# Side-chain replacements in a minibinder against a folate-pathway kinase

The target was 2-amino-4-hydroxy-6-hydroxymethyldihydropteridine diphosphokinase, an enzyme of folate biosynthesis. The site addressed by the 89-residue minibinder consisted mainly of one helix and neighbouring loops.

Target sequence: MIKTYIGVGTNIEREQHARVAYQELQKLGCDLCVSPIYECEPIGFSSQNFYNFVISFSTKLSLEELSHHLREIEFQWGREENAQKYQDRTLDLDIVLFGECISPQKPELPRSDIYKYPFVTKPLYDLEPQLVIPGDGRTIADIWQAMQPVDSLKPVSFSL

Starting binder: MSELEREVERLVEKYPSYSEEEREINGRRYRVVDFEPALRALGEIARELKRRFGGEYTDEEIARALYKHWWWQFDYFDEFFEAFEERGR

Predicted starting complex, target first:
């Protein structure tokens, strides 16, 4: 079993698709944990704000198998074959961490978004502040502290 | 299933998708997974399919038939198609 951390994003029917992410990921492993959910502005375009959060779970899937299943879930729930960067999303599911695995090419692991985007860093911090980033040696807390101040995230109070 | 789709299925089975090594970084060992074999496989398969089917299908049509086998590695078809063209030269 490998513990993995999946970044979830949605800006279309956001509560419905947040629940879909939980339900679908529950099929892929065990010991699911869900971070707080944050509302934040889209990156690179103007549209409805995203809900972003992280789900962790333990899985027997390989990295390749997990990536394939996540893409299948996205297509089942409205991803189009012609999807492009900087678009509205019913559901985005991205592998942020996969145990202590390092993948220097796509899918890149640890995912570089950990260092760039508070909407990835903060939910991950909420779940695992003392987690040591594979290959880096810093904790998630170290990364989050270095990002401050951050005012781009608004906590959302609905529960899954 | 079309002849293109059958050949796609046959070709994708022939190639490894990754290699692994252990690497020590600051006294700690990590599993490093290298997916360059998947990109080399894409190049080999793209060249073969273009050679065999390029008179009947556009490059984009061939790439669309392949894309589901690389969904795990490419978030967007446009990124996949760029790799298909570059590696399949």

All structures and binding outcomes here were computed, and none was measured. Each round was compared with the reference, the best design up to that point.

## Round 1: V33I

Binder Val33, in strand 2, touched target Cys101 and shared a backbone hydrogen bond with target Ile102. Introducing V33I raised predicted affinity, and the variant became the reference. Isoleucine kept both interactions and also reached target Leu63, suggesting that its extra carbon buried more hydrophobic surface.

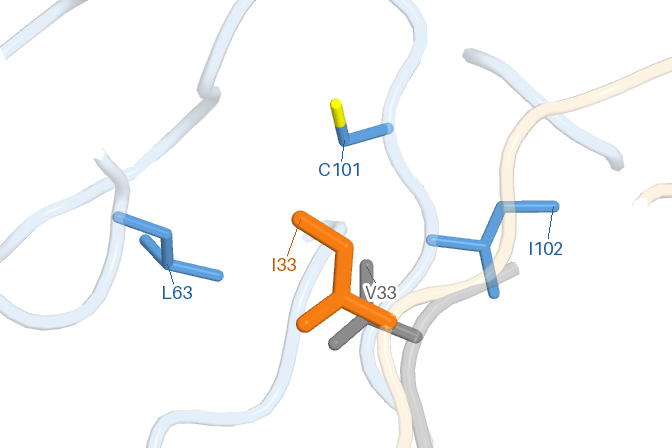
V33I with target Leu63, Cys101 and Ile102, showing the old side chain in gray, the new in orange and target residues in blue. Dashes in these pictures mark polar contacts in a single prediction; a bond that most other predictions lack is treated as absent in the text.

## Round 2: I33K

Lysine replaced binder Ile33, which lay against target Leu63 and Cys101. This variant underperformed the reference in predicted binding and was dropped. Lysine retained those neighbours and the backbone bond, so the likely cost was placing a charge on a nonpolar patch.

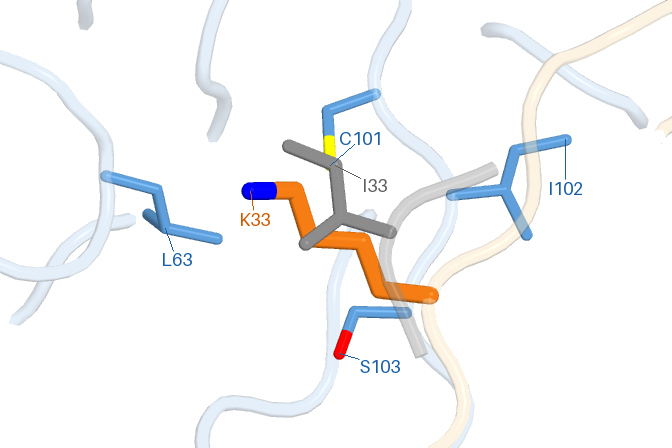
I33K with target Leu63, Cys101, Ile102 and Ser103.

## Round 3: R31H + F74D + D75A

Binder Arg31 touched target Cys101 and paired with the Ile102 backbone. In a binder loop, Phe74 hydrogen-bonded through its backbone to target Arg71, while Asp75 formed a salt bridge with that arginine and a backbone bond to target Arg79. With all three replaced, predicted affinity fell sharply, and the reference stood. His31 kept only the backbone pairing, Ala75 lost both bonds, and Asp74 bridged to target Arg111 but approached the like-charged target Asp94. Disturbed loop electrostatics may have contributed, although no replacement was isolated.

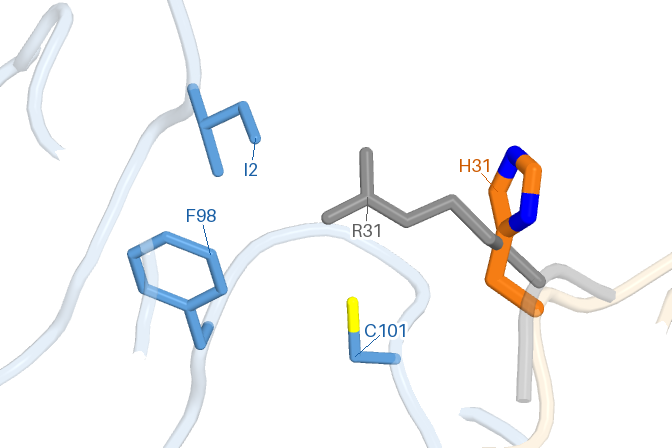
R31H with target Ile2, Phe98 and Cys101.

## Round 4: F35L + F74D

Binder loop residue Phe35 rested against target Leu63, Glu64 and Pro107, and the Phe74 backbone bonded to target Arg71. The prediction for this pair was a large loss of affinity, and it was discarded. Leu35 shifted to target Gln105 and Lys106, and binder Ile33 left target Leu63 and Cys101. Asp74 kept the backbone bond and bridged to target Lys106, apparently without compensating for the lost hydrophobic contact.

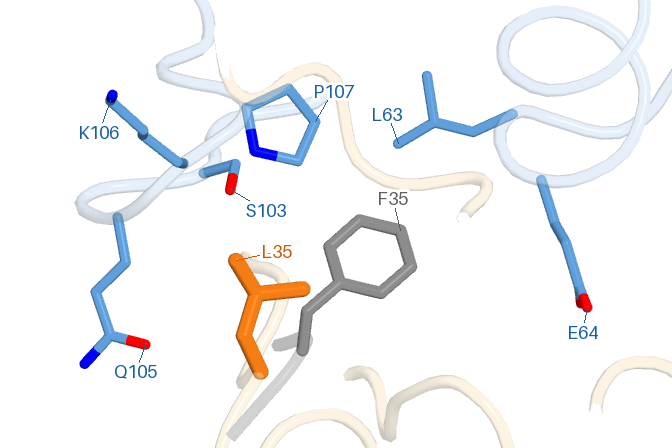
F35L with target Leu63, Glu64, Gln105, Lys106 and Pro107.

## Round 5: N26Q

Binder Asn26, in a loop, only grazed target Gly135 and Asp136. Introducing N26Q left predicted affinity about the same, and the reference was retained. Glutamine made no lasting target contact, consistent with a peripheral position.

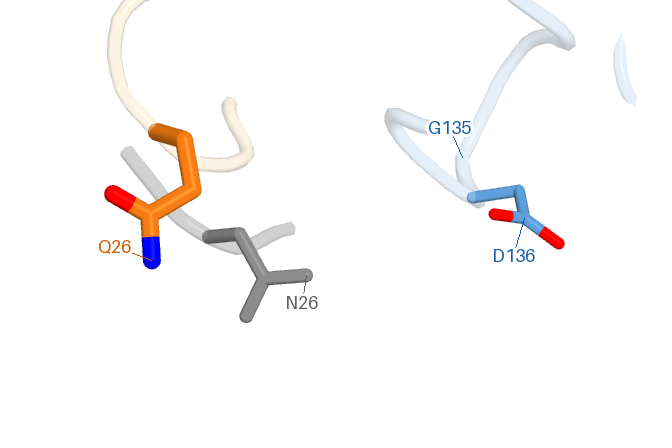
N26Q with target Gly135 and Asp136.

## Round 6: Y18S + W71D

Binder loop residue Tyr18 brushed target Glu64, while Trp71, in helix 3, lay against target Arg71 and Phe75 and made a backbone bond to the arginine. The double variant outperformed the reference in modelled binding and took its place. Ser18 had no stable contact, and Asp71 kept the tryptophan's partners. A carboxylate may have suited the nearby arginine, but no new salt bridge appeared, and neither replacement was tested alone.

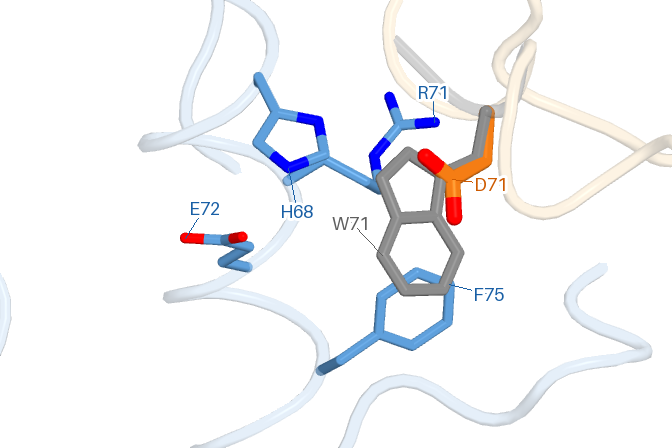
W71D with target His68, Arg71, Glu72 and Phe75.

## Round 7: L39Q + D75A + D78F

Binder Leu39, in helix 2, skimmed target Gln105, Asp75 engaged target Arg71 and Arg79, and Asp78, in helix 4, had no regular partner. When these were replaced, computed affinity dropped steeply, and none of the changes was kept. Gln39 lost contact, and Phe78 only grazed target Ala83 and Gln84. Ala75 preserved the backbone bond but not the salt bridge, a plausible cost shared with round 3.

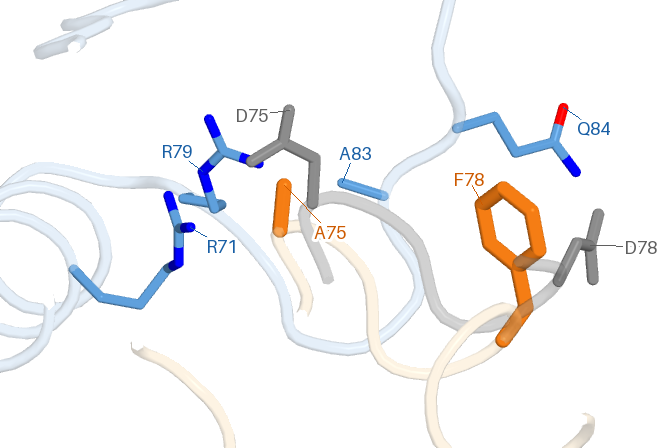
D75A and D78F with target Arg71, Arg79, Ala83 and Gln84.

## Round 8: D75Y + Y76F

Binder Asp75 bridged to target Arg71, and adjacent Tyr76 lay along target Ala83, Gln84 and Lys85. The computed result was a loss of affinity, leaving the reference unchanged. Phe76 kept the same neighbours. Tyr75 leaned on target Arg71 and Arg79 and hydrogen-bonded to target Asp92, which perhaps only partly made up for the missing charge pair.

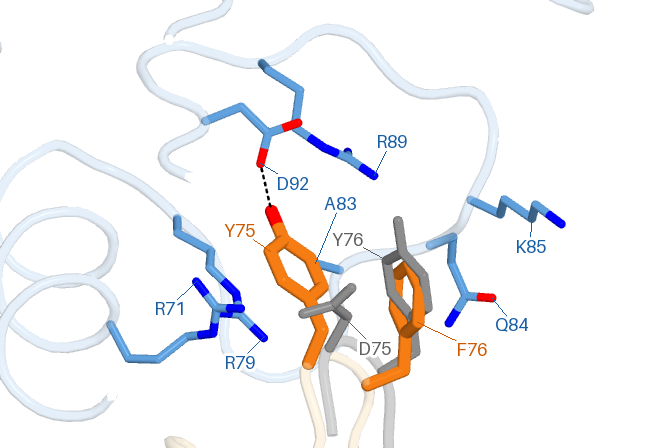
D75Y and Y76F with target Arg71, Arg79, Ala83, Gln84, Lys85 and Asp92.

## Round 9: W72N + D75M

Binder Trp72, in helix 3, covered Glu64, Ser67 and His68 of the target helix, and binder Asp75 paired with target Arg71. Introducing W72N + D75M greatly lowered predicted affinity, and both were dropped. The binder could not be placed reliably, so new contacts could not be assigned. Removing a broad aromatic surface and a salt bridge together was a possible cause.

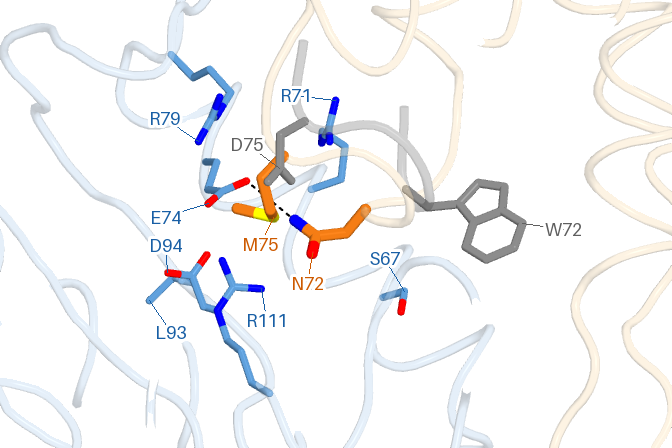
W72N and D75M with target Ser67, Arg71, Arg79 and Asp94.

## Round 10: I33K + Y76D + G88A

Binder Ile33 touched target Leu63 and Cys101, Tyr76 met the target loop from Ala83 to Lys85, and Gly88, in helix 4, had no lasting contact. This variant fell far short of the reference in predicted binding and was set aside. Lys33 exchanged target Leu63 for a salt bridge with Glu64, neither Asp76 nor Ala88 engaged the target, and binder Asp75 lost its bridge. Because I33K alone had cost less, loosening around position 76 probably added to the penalty.

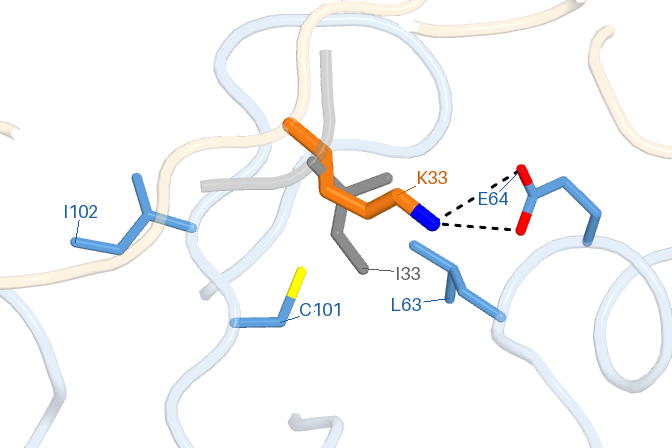
I33K with target Leu63, Glu64, Cys101 and Ile102.

## Round 11: Q73R + E79K

Binder Gln73, in helix 3, touched target Lys106 and hydrogen-bonded to its backbone, while binder Glu79, in helix 4, paired with its charge. With both replacements in place, expected affinity fell, and the reference stood. Arg73 merely brushed target Gln105 and Lys106, and Lys79 disengaged, as might follow from putting positive charges beside a lysine.

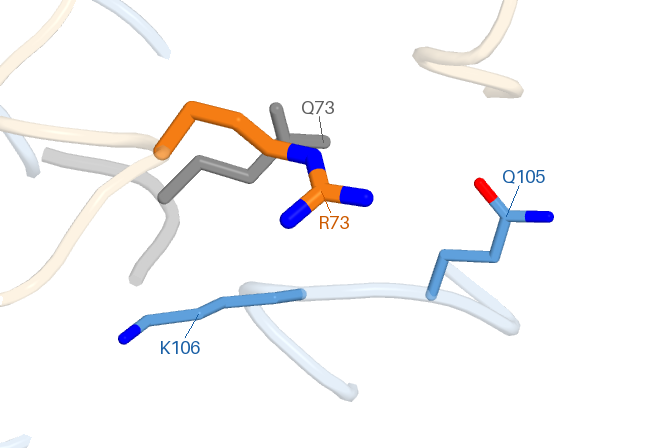
Q73R with target Gln105 and Lys106.

## Round 12: D71R + W72Y + Q73H

Along binder helix 3, Asp71 contacted target Arg71 and Phe75, Trp72 covered target Glu64, Ser67 and His68, and Gln73 held target Lys106. The prediction pointed to a large loss of affinity, and the set was discarded. Binder Arg71 gained salt bridges with target Glu72 and Glu81. Tyr72 hydrogen-bonded to target Glu64 but no longer reached His68, and His73 kept only the bond to the target backbone. The new polar interactions apparently did not offset the reduced packing.

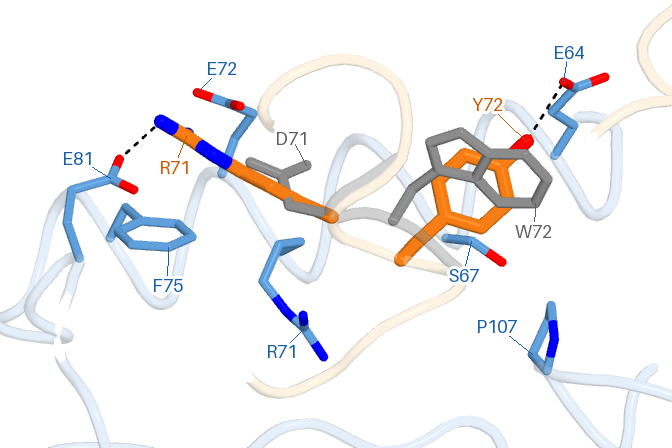
D71R and W72Y with target Glu64, Ser67, Arg71, Glu72, Phe75 and Glu81.

## Round 13: I25K + F35W + D78I

Binder Ile25, in strand 1, touched target Gly135, Phe35 sat against target Leu63, Glu64 and Pro107, and Asp78 had no stable partner. Introducing these replacements markedly lowered modelled affinity, and none was retained. Lys25 bonded to the target Gly135 backbone, while binder Tyr30 lost its own bond there, and Ile78 stayed unengaged. Trp35 gained hydrogen bonds to target Ser103 and Gln105 but left Pro107, so the larger ring may have fitted less well.

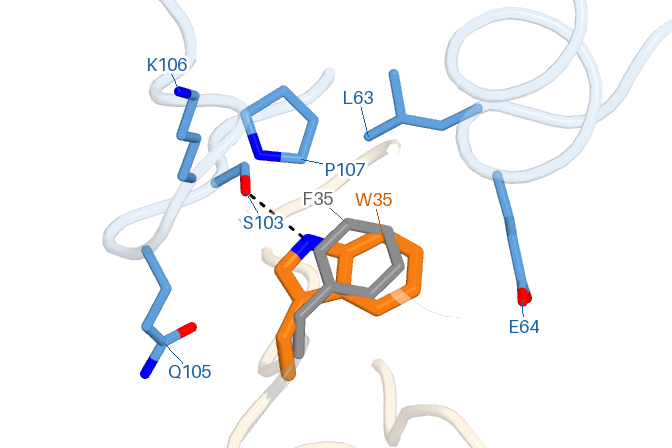
F35W with target Leu63, Glu64, Ser103, Gln105 and Pro107.

## Round 14: V8A + A38S + A65V

Binder Val8, Ala38 and Ala65, in helices 1, 2 and 3 respectively, had no persistent contact with the target. The triple variant surpassed the reference in predicted binding and succeeded it. The new residues were equally uninvolved, and binder Asp71 stopped resting against target Arg71, so the contacts did not explain the gain.

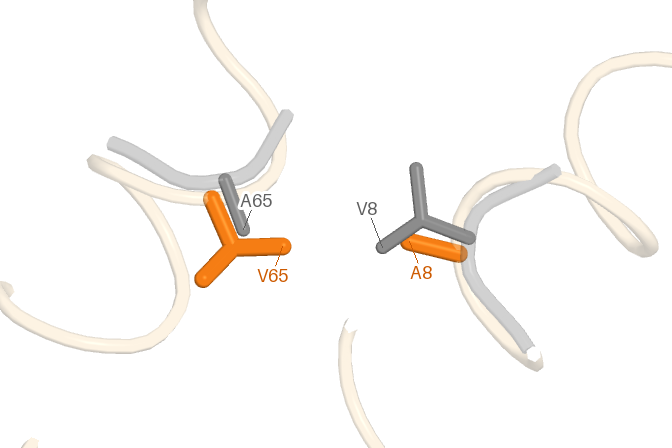
V8A and A65V, with no target residue close enough to be drawn.

## Round 15: V32M + E79D

Binder Val32, in strand 2, touched target Pro104, and Glu79 bridged to target Lys106. When both were replaced, predicted affinity declined, and the reference was kept. Met32 contacted target Ile102 instead, while Asp79 scarcely reached the lysine, probably because it was too short to sustain the salt bridge.

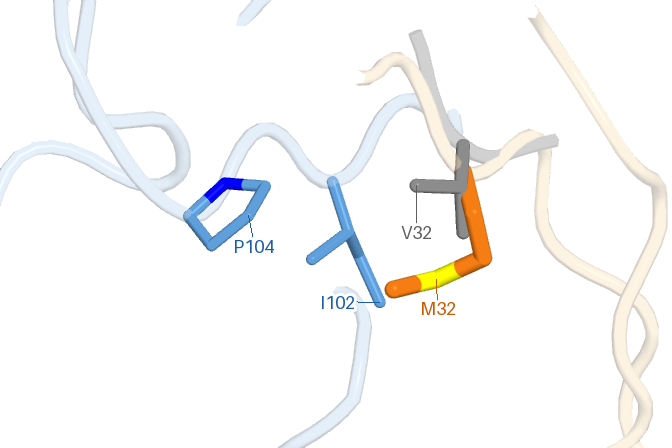
V32M with target Ile102 and Pro104.

## Round 16: V32I + E79Y

Binder Val32 and Glu79, the partners of target Pro104 and Lys106, became isoleucine and tyrosine. The computed outcome was a large loss of affinity, and the pair was dropped. No dependable binding geometry emerged. Loss of the negative charge was a plausible factor, though it could not be separated from the added bulk at position 32.

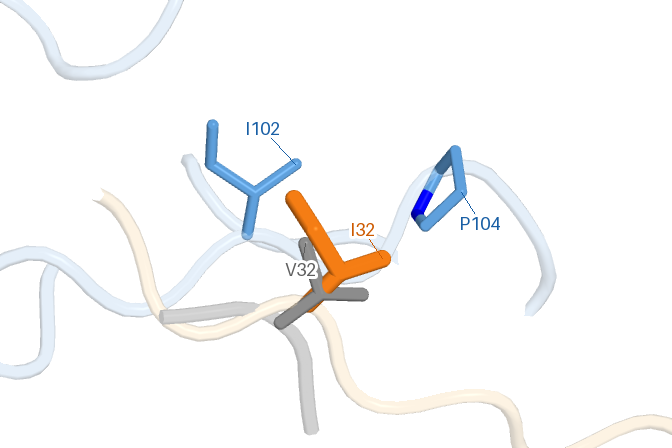
V32I with target Ile102 and Pro104.

## The final design and the target's preferences

The best design was that of round 14, carrying V8A + Y18S + V33I + A38S + A65V + W71D. It was predicted to bind far better than the starting binder, with a confidently modelled interface.

Final binder: MSELEREAERLVEKYPSSSEEEREINGRRYRVIDFEPSLRALGEIARELKRRFGGEYTDEEIARVLYKHWDWQFDYFDEFFEAFEERGR

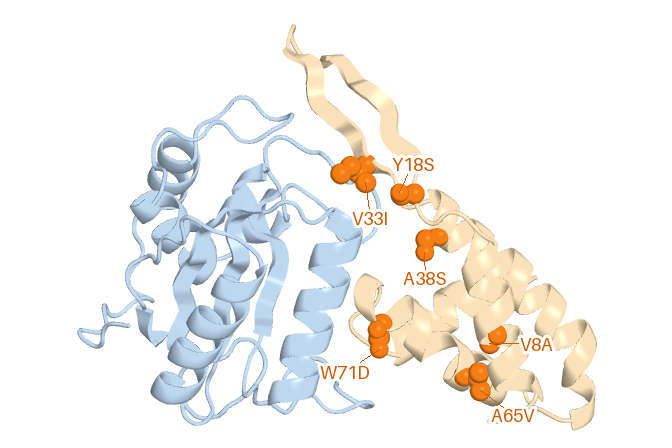
The final complex, with the target in pale blue, the binder in pale orange and side chains that differ from the start as orange spheres.

The predictions favoured a binder strand paired with the target Ile102 backbone through positions 31 and 33, supported by well-fitted hydrophobic side chains. Isoleucine at 33, against target Leu63 and Cys101, was preferred to valine or lysine in single replacements. Other preferences were inferred from combined changes: valine at 32 against target Pro104, phenylalanine at 35 against target Leu63 and Pro107, tryptophan at 72 on the target helix, and an aromatic ring at 76 along target Ala83 to Lys85. Binder Arg28 and Tyr30 also lined the interface but were never varied.

Among polar contacts, the predictions favoured acidic residues facing the target's basic ones: binder Asp75 for target Arg71, and binder Glu79, accompanied by neutral Gln73, for target Lys106. Binder position 71 accepted aspartate and did not need a large ring. Designs fared worse when they put a charge at 33, resized the side chain at 35 or 72, placed aspartate at 74 or 76, removed the acid at 75, shortened or removed it at 79, or brought positive charge near target Lys106. New hydrogen bonds and salt bridges did not rescue predicted binding in those designs.